# Tuning an antibody Fv against a Hymenobacter STAS/SEC14 protein

The target is a STAS/SEC14 domain-containing protein from Hymenobacter.

Target sequence: MLRLLYHSPTLSIEADEYHGWLYANWRHVPGLPAVQGGCAAILDCLQQTGYCRILNDNRLVCSLWAEAAEWVGRTFMPQLDAAGVRHLAWINARSMYGRLSSSQAVAYTERPHTRLFDDYAEAVAWLRAAEGP

Starting Fv, with the heavy and light chains each numbered sequentially: VH: DVQLQESGPSLVKPSQTLSLTCSVTGDVIKVNRLSWIRKFPGNRLEYMGYVDFDGETAYNPSLKSRISITRDTSKNQYYLDLNSVTTEDTATYYCANVHFQYWGQGTLVTVSA VL: DIVLTQSPATLSVTPGNSVSLSCRASQSVETLLHWYQQKSHESPRLLIKFANLLQSGIPSRFSGSGSGTDFTLSINSVETEDFGMYFCQQTSRKHQTFGGGTKLEIK

Folding the sequences together gives this model.
Amino acid sequence: MLRLLYHSPTLSIEADEYHGWLYANWRHVPGLPAVQGGCAAILDCLQQTGYCRILNDNRLVCSLWAEAAEWVGRTFMPQLDAAGVRHLAWINARSMYGRLSSSQAVAYTERPHTRLFDDYAEAVAWLRAAEGP
Amino acid sequence: DVQLQESGPSLVKPSQTLSLTCSVTGDVIKVNRLSWIRKFPGNRLEYMGYVDFDGETAYNPSLKSRISITRDTSKNQYYLDLNSVTTEDTATYYCANVHFQYWGQGTLVTVSA
Amino acid sequence: DIVLTQSPATLSVTPGNSVSLSCRASQSVETLLHWYQQKSHESPRLLIKFANLLQSGIPSRFSGSGSGTDFTLSINSVETEDFGMYFCQQTSRKHQTFGGGTKLEIK
């Protein structure tokens, strides 16, 4: 069902072969280099799978990464769009600081279609309703 | 891995429609978006357009009036139709996946009377 | 349309030496710039995506750098198998474009 594609101290990426999307589960994120490294891994996993939907889970993120938010929004989001990603369901960190960072990142771009959620089940339901390959 | 293969006529007369097929075998989900690219004599590459997994298309503005890219998901085939060809459409035609990591071998199409 | 200008048009090099190939965009493409190698009668081969992400199976002597409008493909210690055409491509716009190419040839 879930197949591990990538693992590091800050990020695991699994192919959800039942739903046909990537599940990216982030943990403590010490700064921009860790964000950039994880984002590069996501791009590589998209190449391995051909998936067009991502479930991005920040519930275990407990640090402020605001210095990376502009880079994520202005650089990584366009990279995802160019890689064929259509929908990104983004589960907020439980901390207020992580929520602010996510909101900032999403505000920089219209593509891919991105929605923030507090609840895992709601994120999954939204992503299931999106068409996939 | 996924494999892409172009097929179709090698010779087309001016004013006719050039029709090509890209057949996909292997891990077909990795295509996601199928692009057509052509290489003219003189080694210039031109992006022609794509069709996405949901049928959405985007075309090179210079070709928009003459090009159609379609797909048949039941056959894992993608199609390029280029109407009203001229000798300037002589090129090697390639199909490629969303990440441009898998390309077909290319098929040379000559437009000549 | 975003014009990609590659220079030089032809680069002659003795095997073992290192080279840099330039790609300049008419407008910022951020990091959405990719590099290909194409040998005679072959399909293009993806070398680098997103300016600097080396693709699986590509020798580590290849590297890419740049962002915005100025990009470089570097080849350390060129080998005889590296001769051929090199193209850059941008995907920052719906209409994607390629550079005119640099021919890498033996000196």
């Amino acid at each position: 069902m879930l197949r591990l594609l990538y693992h590091s101290p800050t990020l695991s990426i699994e192919a959800d072969e039942y739903h046909g999307w990537l599940y990216a589960n982030w943990r403590h994120v010490p700064g921009l280099p860790a964000v950039q490294g994880g984002c590069a891994a996501i791009l590589d996993c998209l190449q391995q799978t051909g998936y067009c939907r991502i479930l991005n889970d920040n519930r275990l993120v407990c640090s402020l990464w605001a210095e990376a938010a502009e880079w994520v929004g202005r650089t990584f989001m366009p990279q995802l769009d160019a890689a064929g990603v259509r929908h990104l369901a983004w589960i907020n960190a439980r901390s207020m600081y992580g929520r602010l960072s996510s909101s900032q990142a999403v505000a920089y771009t219209e593509r891919p279609h991105t929605r923030l959620f507090d609840d895992y089940a709601e994120a999954v339901a939204w992503l299931r309703a999106a068409e996939g390959p | 891995d996924v494999q892409l293969q172009e097929s179709g006529p090698s010779l087309v007369k001016p004013s006719q429609t050039l029709s090509l097929t890209c057949s996909v075998t292997g891990d077909v989900i990795k295509v996601n978006r199928l692009s057509w690219i052509r290489k003219f004599p003189g080694n210039r590459l031109e992006y022609m357009g794509y069709v996405d997994f949901d049928g959405e298309t985007a075309y090179n503005p210079s070709l928009k009036s003459r090009i159609s890219i379609t797909r048949d998901t039941s056959k894992n085939q993608y199609y390029l139709d280029l109407n009203s060809v001229t000798t300037e459409d002589t090129a090697t035609y390639y199909c490629a996946n969303v990440h441009f990591q898998y390309w077909g071998q290319g098929t040379l199409v000559t437009v000549s009377a | 349309d975003i014009v990609l200008t590659q220079s030089p048009a032809t680069l002659s090099v003795t095997p073992g030496n290192s080279v840099s190939l330039s790609c300049r965009a008419s407008q910022s493409v951020e990091t959405l710039l990719h590099w290909y190698q194409q040998k005679s009668h072959e399909s293009p081969r993806l070398l680098i995506k997103f300016a600097n992400l080396l693709q699986s199976g590509i020798p580590s002597r290849f590297s890419g750098s740049g962002s915005g409008t100025d990009f470089t493909l570097s080849i350390n210690s060129v080998e005889t198998e590296d001769f051929g055409m090199y193209f850059c491509q941008q995907t920052s716009r719906k209409h994607q474009t390629f550079g005119g190419g640099t021919k890498l040839e033996i000196k």

All structures and binding effects described here are predicted by computer, and none has been measured in a lab.

1. The first mutant carries light F50→L, and its predicted affinity is far lower than that of the starting design. Light F50, in CDR-L2, rests its ring against L43 and Q79, both on helices of the target. With leucine there, the Fv cannot be placed on the target with any confidence. Leucine is still hydrophobic, so the loss suggests that this spot needs the breadth or flatness of an aromatic ring. The starting design remains the running best.

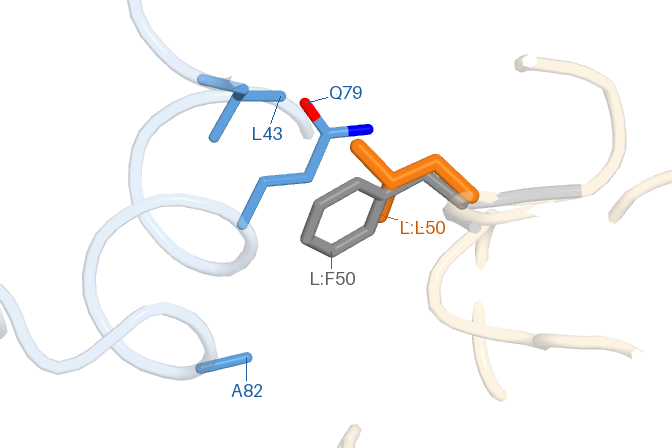
Light F50→L is overlaid on the earlier pose, with the old side chain in gray, the new one in orange and target L43, Q79 and A82 in blue. The close-ups each come from a single predicted structure, whose polar contacts are dashed; the text goes by what most predictions agree on, which may be fewer bonds.

2. Light K49→Q, a framework swap just before CDR-L2, brings a predicted gain. The lysine only grazes target Q47, whereas the glutamine forms a hydrogen bond with it. Two amides make natural partners because each can both donate and accept, which plausibly explains the improvement. Elsewhere, heavy I29 picks up a contact with target P133. This mutant becomes the running best, so light Q49 is carried forward.

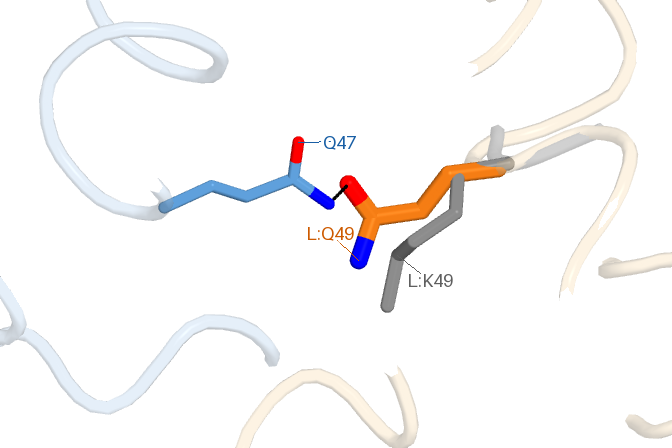
Light K49→Q is shown beside target Q47.

3. With heavy N32→P, in CDR-H1, the design is far inferior to the running best by the score. The asparagine makes a hydrogen bond to the backbone of target G50, in a loop, while the proline mutant has no reliable bound structure. Proline has no hydrogen-bond donor and also restricts its own backbone, so it may both remove the bond and distort the CDR. The asparagine stays.

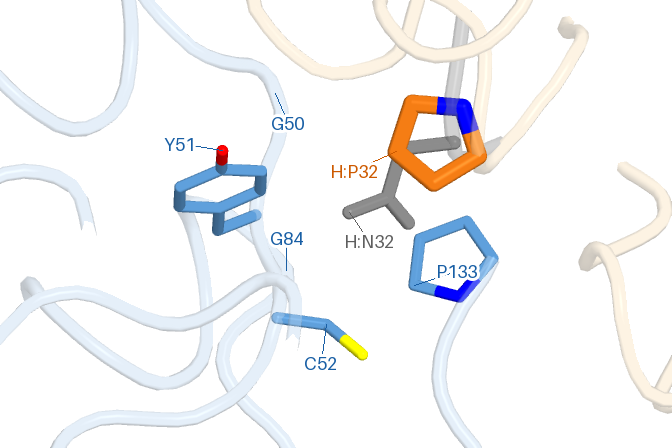
Heavy N32→P is overlaid on the earlier pose near target G50, Y51 and C52.

4. Heavy N32→D, at the same position, gives a large predicted loss. The bond to target G50 gives way to a complex too uncertain to interpret. Aspartate has nearly the shape of asparagine, but it trades the amide NH2 for an oxygen and takes on a negative charge. A reasonable inference is that the right size is not enough here, and that the target backbone wants a neutral donor. The swap is dropped.

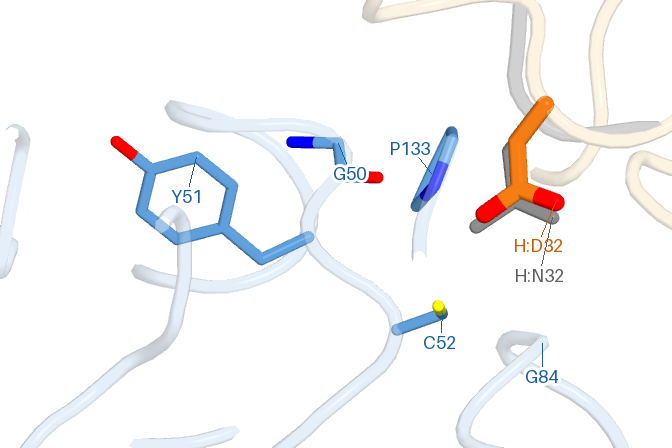
Heavy N32→D is laid onto the earlier pose with target G50, Y51, C52 and G84.

5. Light F50→L is tried again, now alongside light Q49, and predicted affinity is much lower. In the running best, the phenylalanine lies against target L43, Q79 and A82, and the leucine version again yields no trustworthy placement. The hydrogen bond gained next door apparently cannot make up for the missing ring, so light F50 is kept.

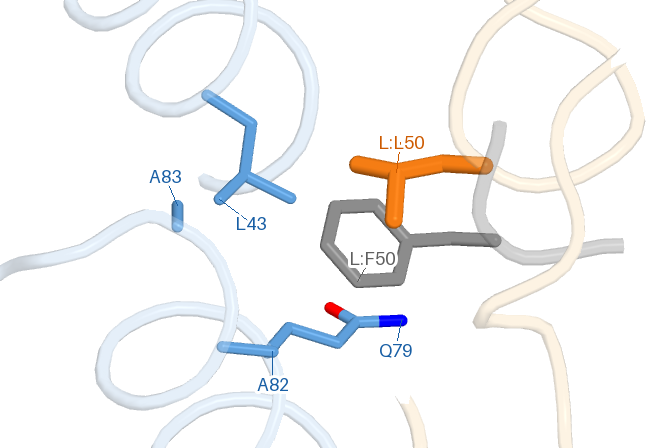
Light F50→L appears among target L43, Q79, A82 and A83.

6. This mutant combines heavy F53→K and heavy E56→Y, both in CDR-H2, and the result is a large predicted loss. Before the swaps, heavy F53 nestles against target C52, R86, G132 and P133, and heavy E56 forms a salt bridge with that same arginine. Afterwards, no dependable binding arrangement emerges. Lysine brings a positive charge toward target R86 just as tyrosine removes a negative one, and the phenylalanine's packing surface is gone too. Either swap could be responsible, or both, and neither is retained.

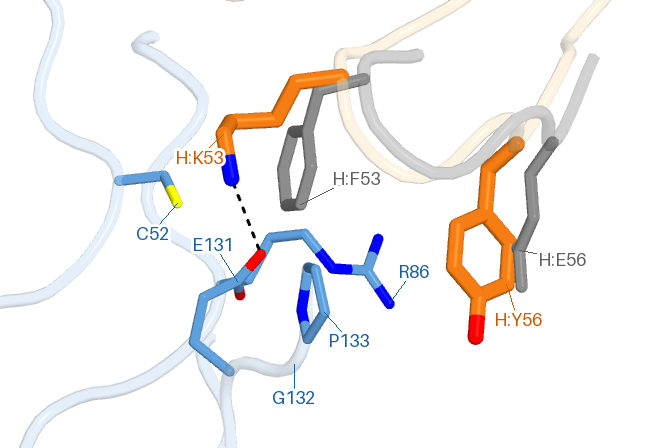
Heavy F53→K and heavy E56→Y are drawn with target C52, R86, E131, G132 and P133.

7. Predicted affinity is lower with light L53→F, in CDR-L2. The leucine touches A40 and L43 on a target helix, and the phenylalanine touches the same residues, while heavy K30 gains a contact with target Q48. These contacts do not explain the decline. The rigid ring may simply fit this surface less comfortably than a branched chain does. The running best keeps its leucine.

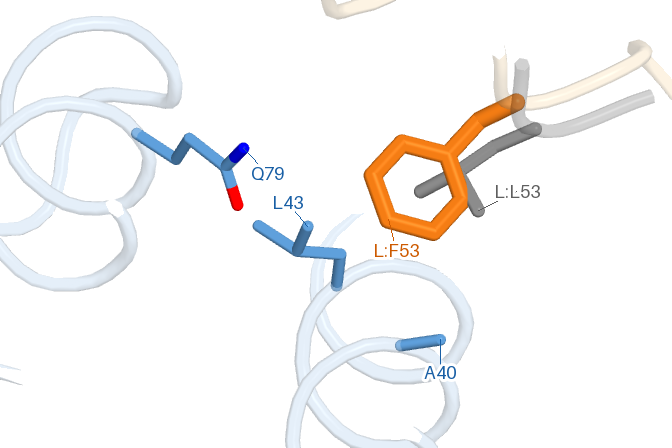
Light L53→F is shown next to target A40, L43 and Q79.

8. Reversing a charge in CDR-H1 with heavy R33→E leaves the mutant far inferior by the score. The arginine only brushes target D81, A82 and G84, yet with glutamate the Fv's position on the target becomes uncertain. Charges act beyond direct contact, so one possibility is that attraction to target D81 turns into repulsion. The arginine might also help organize the antibody's own loops. It stays in place.

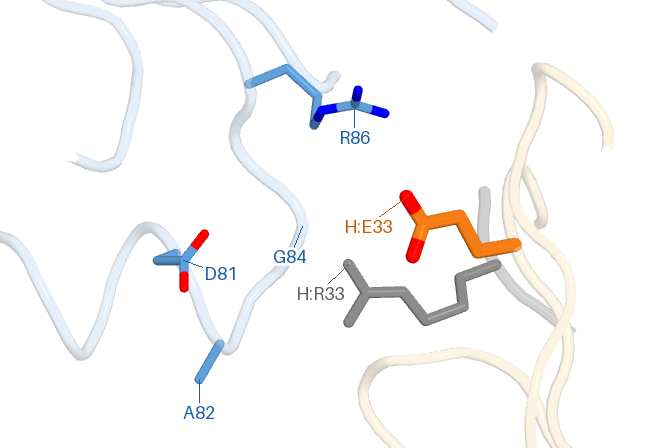
Heavy R33→E is superimposed on the earlier pose beside target D81, A82, G84 and R86.

9. Heavy I29→W, also in CDR-H1, produces a steep predicted loss. The isoleucine sits against Y51 and P133, both in loop regions of the target, and the tryptophan mutant gives no convincing complex. Tryptophan often pairs well with tyrosine and proline, but it is much bulkier than isoleucine and may not fit the space available. The running best is unchanged.

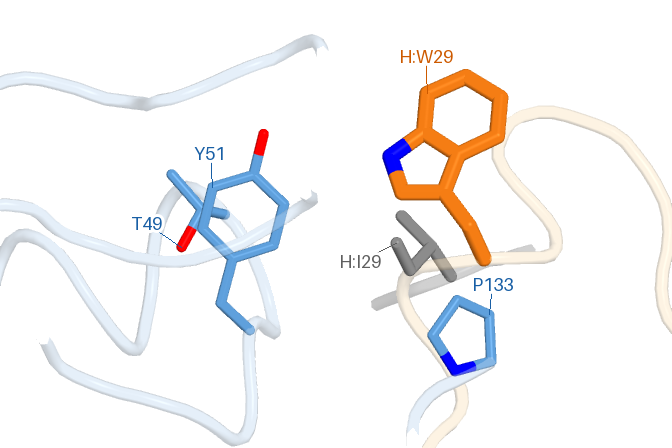
Heavy I29→W is pictured with target T49, Y51 and P133.

10. The mutant with heavy V98→I, in CDR-H3, is superior by the score. Valine makes only glancing contact with target A82, A83 and G84, and isoleucine is similarly light in its contact with target A83 and G84. The contacts therefore offer no clear reason for the gain. The extra carbon might fill a small gap or steady the loop that carries heavy H99, which leans on target L46, Q47 and A83. Heavy I98 joins light Q49 in the running best.

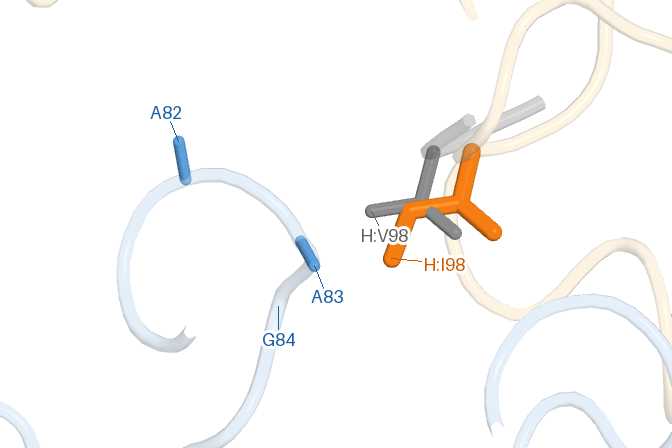
Heavy V98→I is shown near target A82, A83 and G84.

11. Light F50→N sends predicted affinity far lower. The ring that covers target L43, Q79 and A82 is replaced by a small polar amide, and the bound arrangement can no longer be trusted. Since a hydrophobic leucine and a polar asparagine both fare badly, the likeliest common cause is the loss of a broad aromatic face. Phenylalanine is retained.

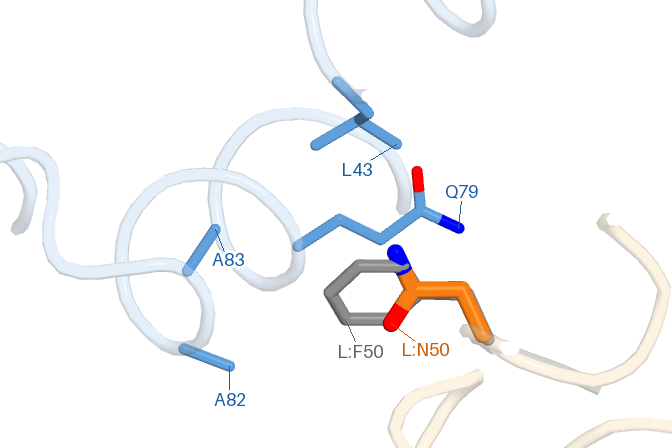
Light F50→N is overlaid on the earlier pose among target L43, Q79, A82 and A83.

12. A large predicted loss follows heavy N32→V. The asparagine's hydrogen bond to the backbone of target G50 is one that a valine side chain cannot make, and the mutant finds no well-defined place on the target. Valine is compact and uncharged, which suggests that avoiding aspartate's charge is not sufficient at this position. The swap is set aside.

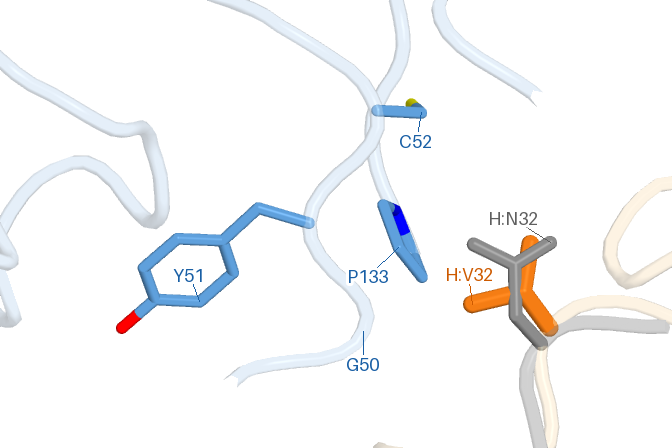
Heavy N32→V is laid onto the earlier pose beside target G50, Y51, C52 and P133.

13. Heavy N32→W proves far inferior to the running best by the score. Where asparagine bonds to target G50, tryptophan leaves no credible complex to inspect. Its ring does carry an NH donor, but on a much larger frame and at a different reach. Taken together, proline, aspartate, valine and tryptophan point to a need for a small side chain with a precisely placed donor. Heavy N32 stays.

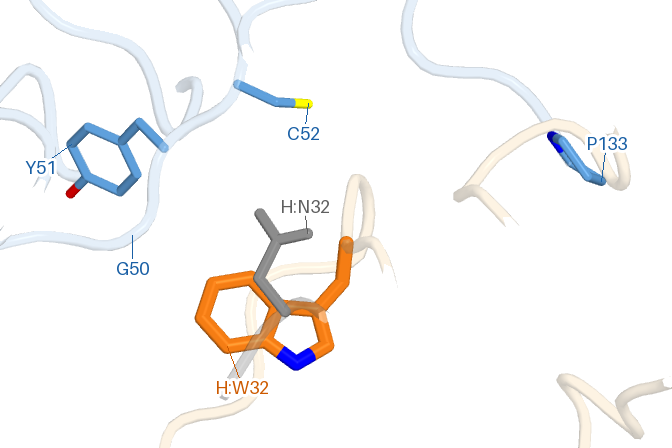
Heavy N32→W appears with target G50, Y51, C52 and P133.

14. For heavy I29→D, predicted affinity is much lower. Isoleucine fits against target Y51 and P133, whereas aspartate makes no lasting contact with the target. A short, charged side chain probably prefers water to those ring surfaces. Alongside the tryptophan result, this suggests that the position needs both hydrophobic character and moderate size. The isoleucine is kept.

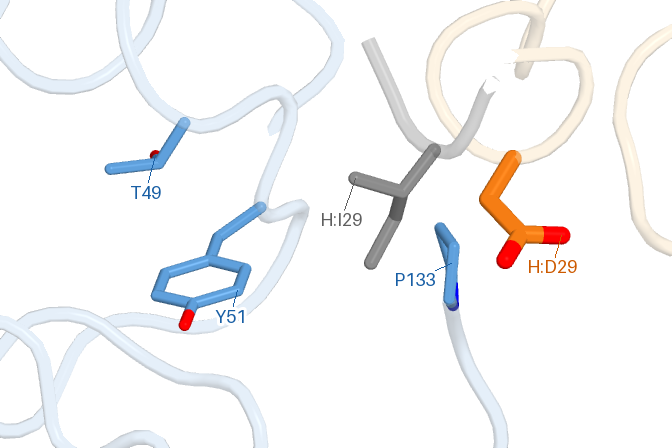
Heavy I29→D is drawn near target T49, Y51 and P133.

15. Light T31→I, in CDR-L1, comes out as a large predicted loss. The threonine forms a hydrogen bond with target Q79, and with isoleucine the binding geometry is unresolved. Both side chains branch close to the backbone, but only threonine has a hydroxyl. Losing that polar group is a likely cause, though the added bulk could contribute. The running best holds.

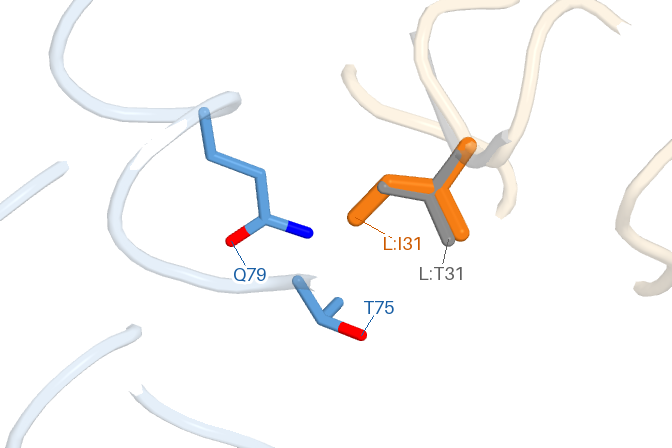
Light T31→I is superimposed on the earlier pose with target T75 and Q79.

16. Heavy Q101→N and light Q49→Y are made together, and predicted affinity is higher. Both positions face target Q47. In CDR-H3, heavy Q101 presses against it, while the shorter asparagine hardly reaches it. In the light framework, the hydrogen bond from Q49 is replaced by tyrosine packing against the same target residue, and neighboring light F50 extends its contacts to target A83. The tyrosine ring may offer a broader surface while the asparagine makes room, but neither swap is tested alone, so the credit belongs to the pair. Both enter the running best.

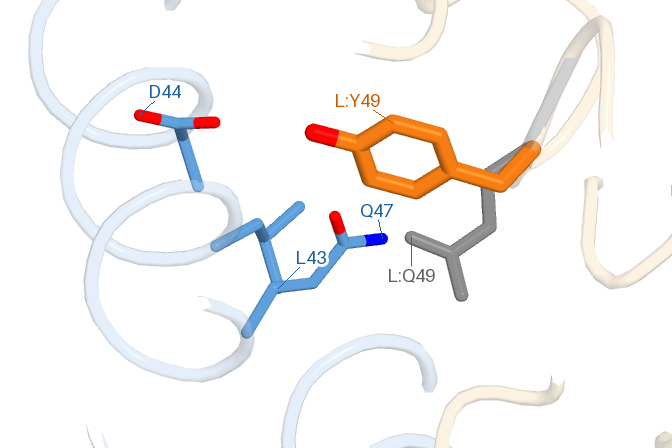
Light Q49→Y is shown with target L43, D44 and Q47.

That last mutant is the best design overall. It differs from the start by heavy V98→I, heavy Q101→N and light K49→Y, the tyrosine arriving by way of glutamine. Its predicted affinity is far higher than the starting design's, and its interface is modelled with confidence.

Final Fv: VH: DVQLQESGPSLVKPSQTLSLTCSVTGDVIKVNRLSWIRKFPGNRLEYMGYVDFDGETAYNPSLKSRISITRDTSKNQYYLDLNSVTTEDTATYYCANIHFNYWGQGTLVTVSA VL: DIVLTQSPATLSVTPGNSVSLSCRASQSVETLLHWYQQKSHESPRLLIYFANLLQSGIPSRFSGSGSGTDFTLSINSVETEDFGMYFCQQTSRKHQTFGGGTKLEIK

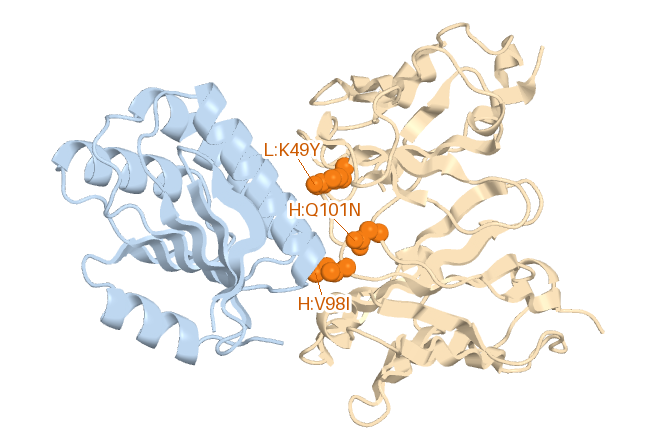
The whole final complex is shown with the target in pale blue, the binder in pale orange and the side chains that differ from the start as orange spheres.

So what does this target want from a binder? Along its helices, the predictions favor aromatic packing flanked by hydrogen bonds. Light F50 spreads across target L43, Q79, A82 and A83, supported by light L32 against target Q79 and A82 and by light L53 against target A40. Light T31 supplies a small polar partner for target Q79. Target Q47 is surrounded by both chains: light Y49 and heavy H99 lie against it, and light Q55 forms a hydrogen bond with it. Heavy H99 also bonds to the backbone of target L46. The predicted gains all arise in or beside this area, with isoleucine preferred at heavy 98 and tyrosine at light 49 paired with asparagine at heavy 101.

Along the target's loops, the predictions favor the heavy-chain residues present from the start. Heavy I29 offers a medium-sized hydrophobic side chain to target Y51 and P133, heavy N32 a small amide to the backbone of target G50, and heavy F53 a ring to target C52, R86, G132 and P133. Acidic side chains in CDR-H2 complement target R86. In the final model its salt bridges come from heavy D52 and D54, whereas at the start they come from heavy D52 and E56.

The predictions argue against removing the ring at light 50, replacing the asparagine at heavy 32, or trading the hydroxyl at light 31 for hydrophobic bulk. They also disfavor a very large or acidic residue at heavy 29, a charge reversal at heavy 33, lysine at heavy 53 combined with tyrosine at heavy 56 and, less severely, phenylalanine at light 53. The designs they favor keep these established contacts and refine the residues beside them.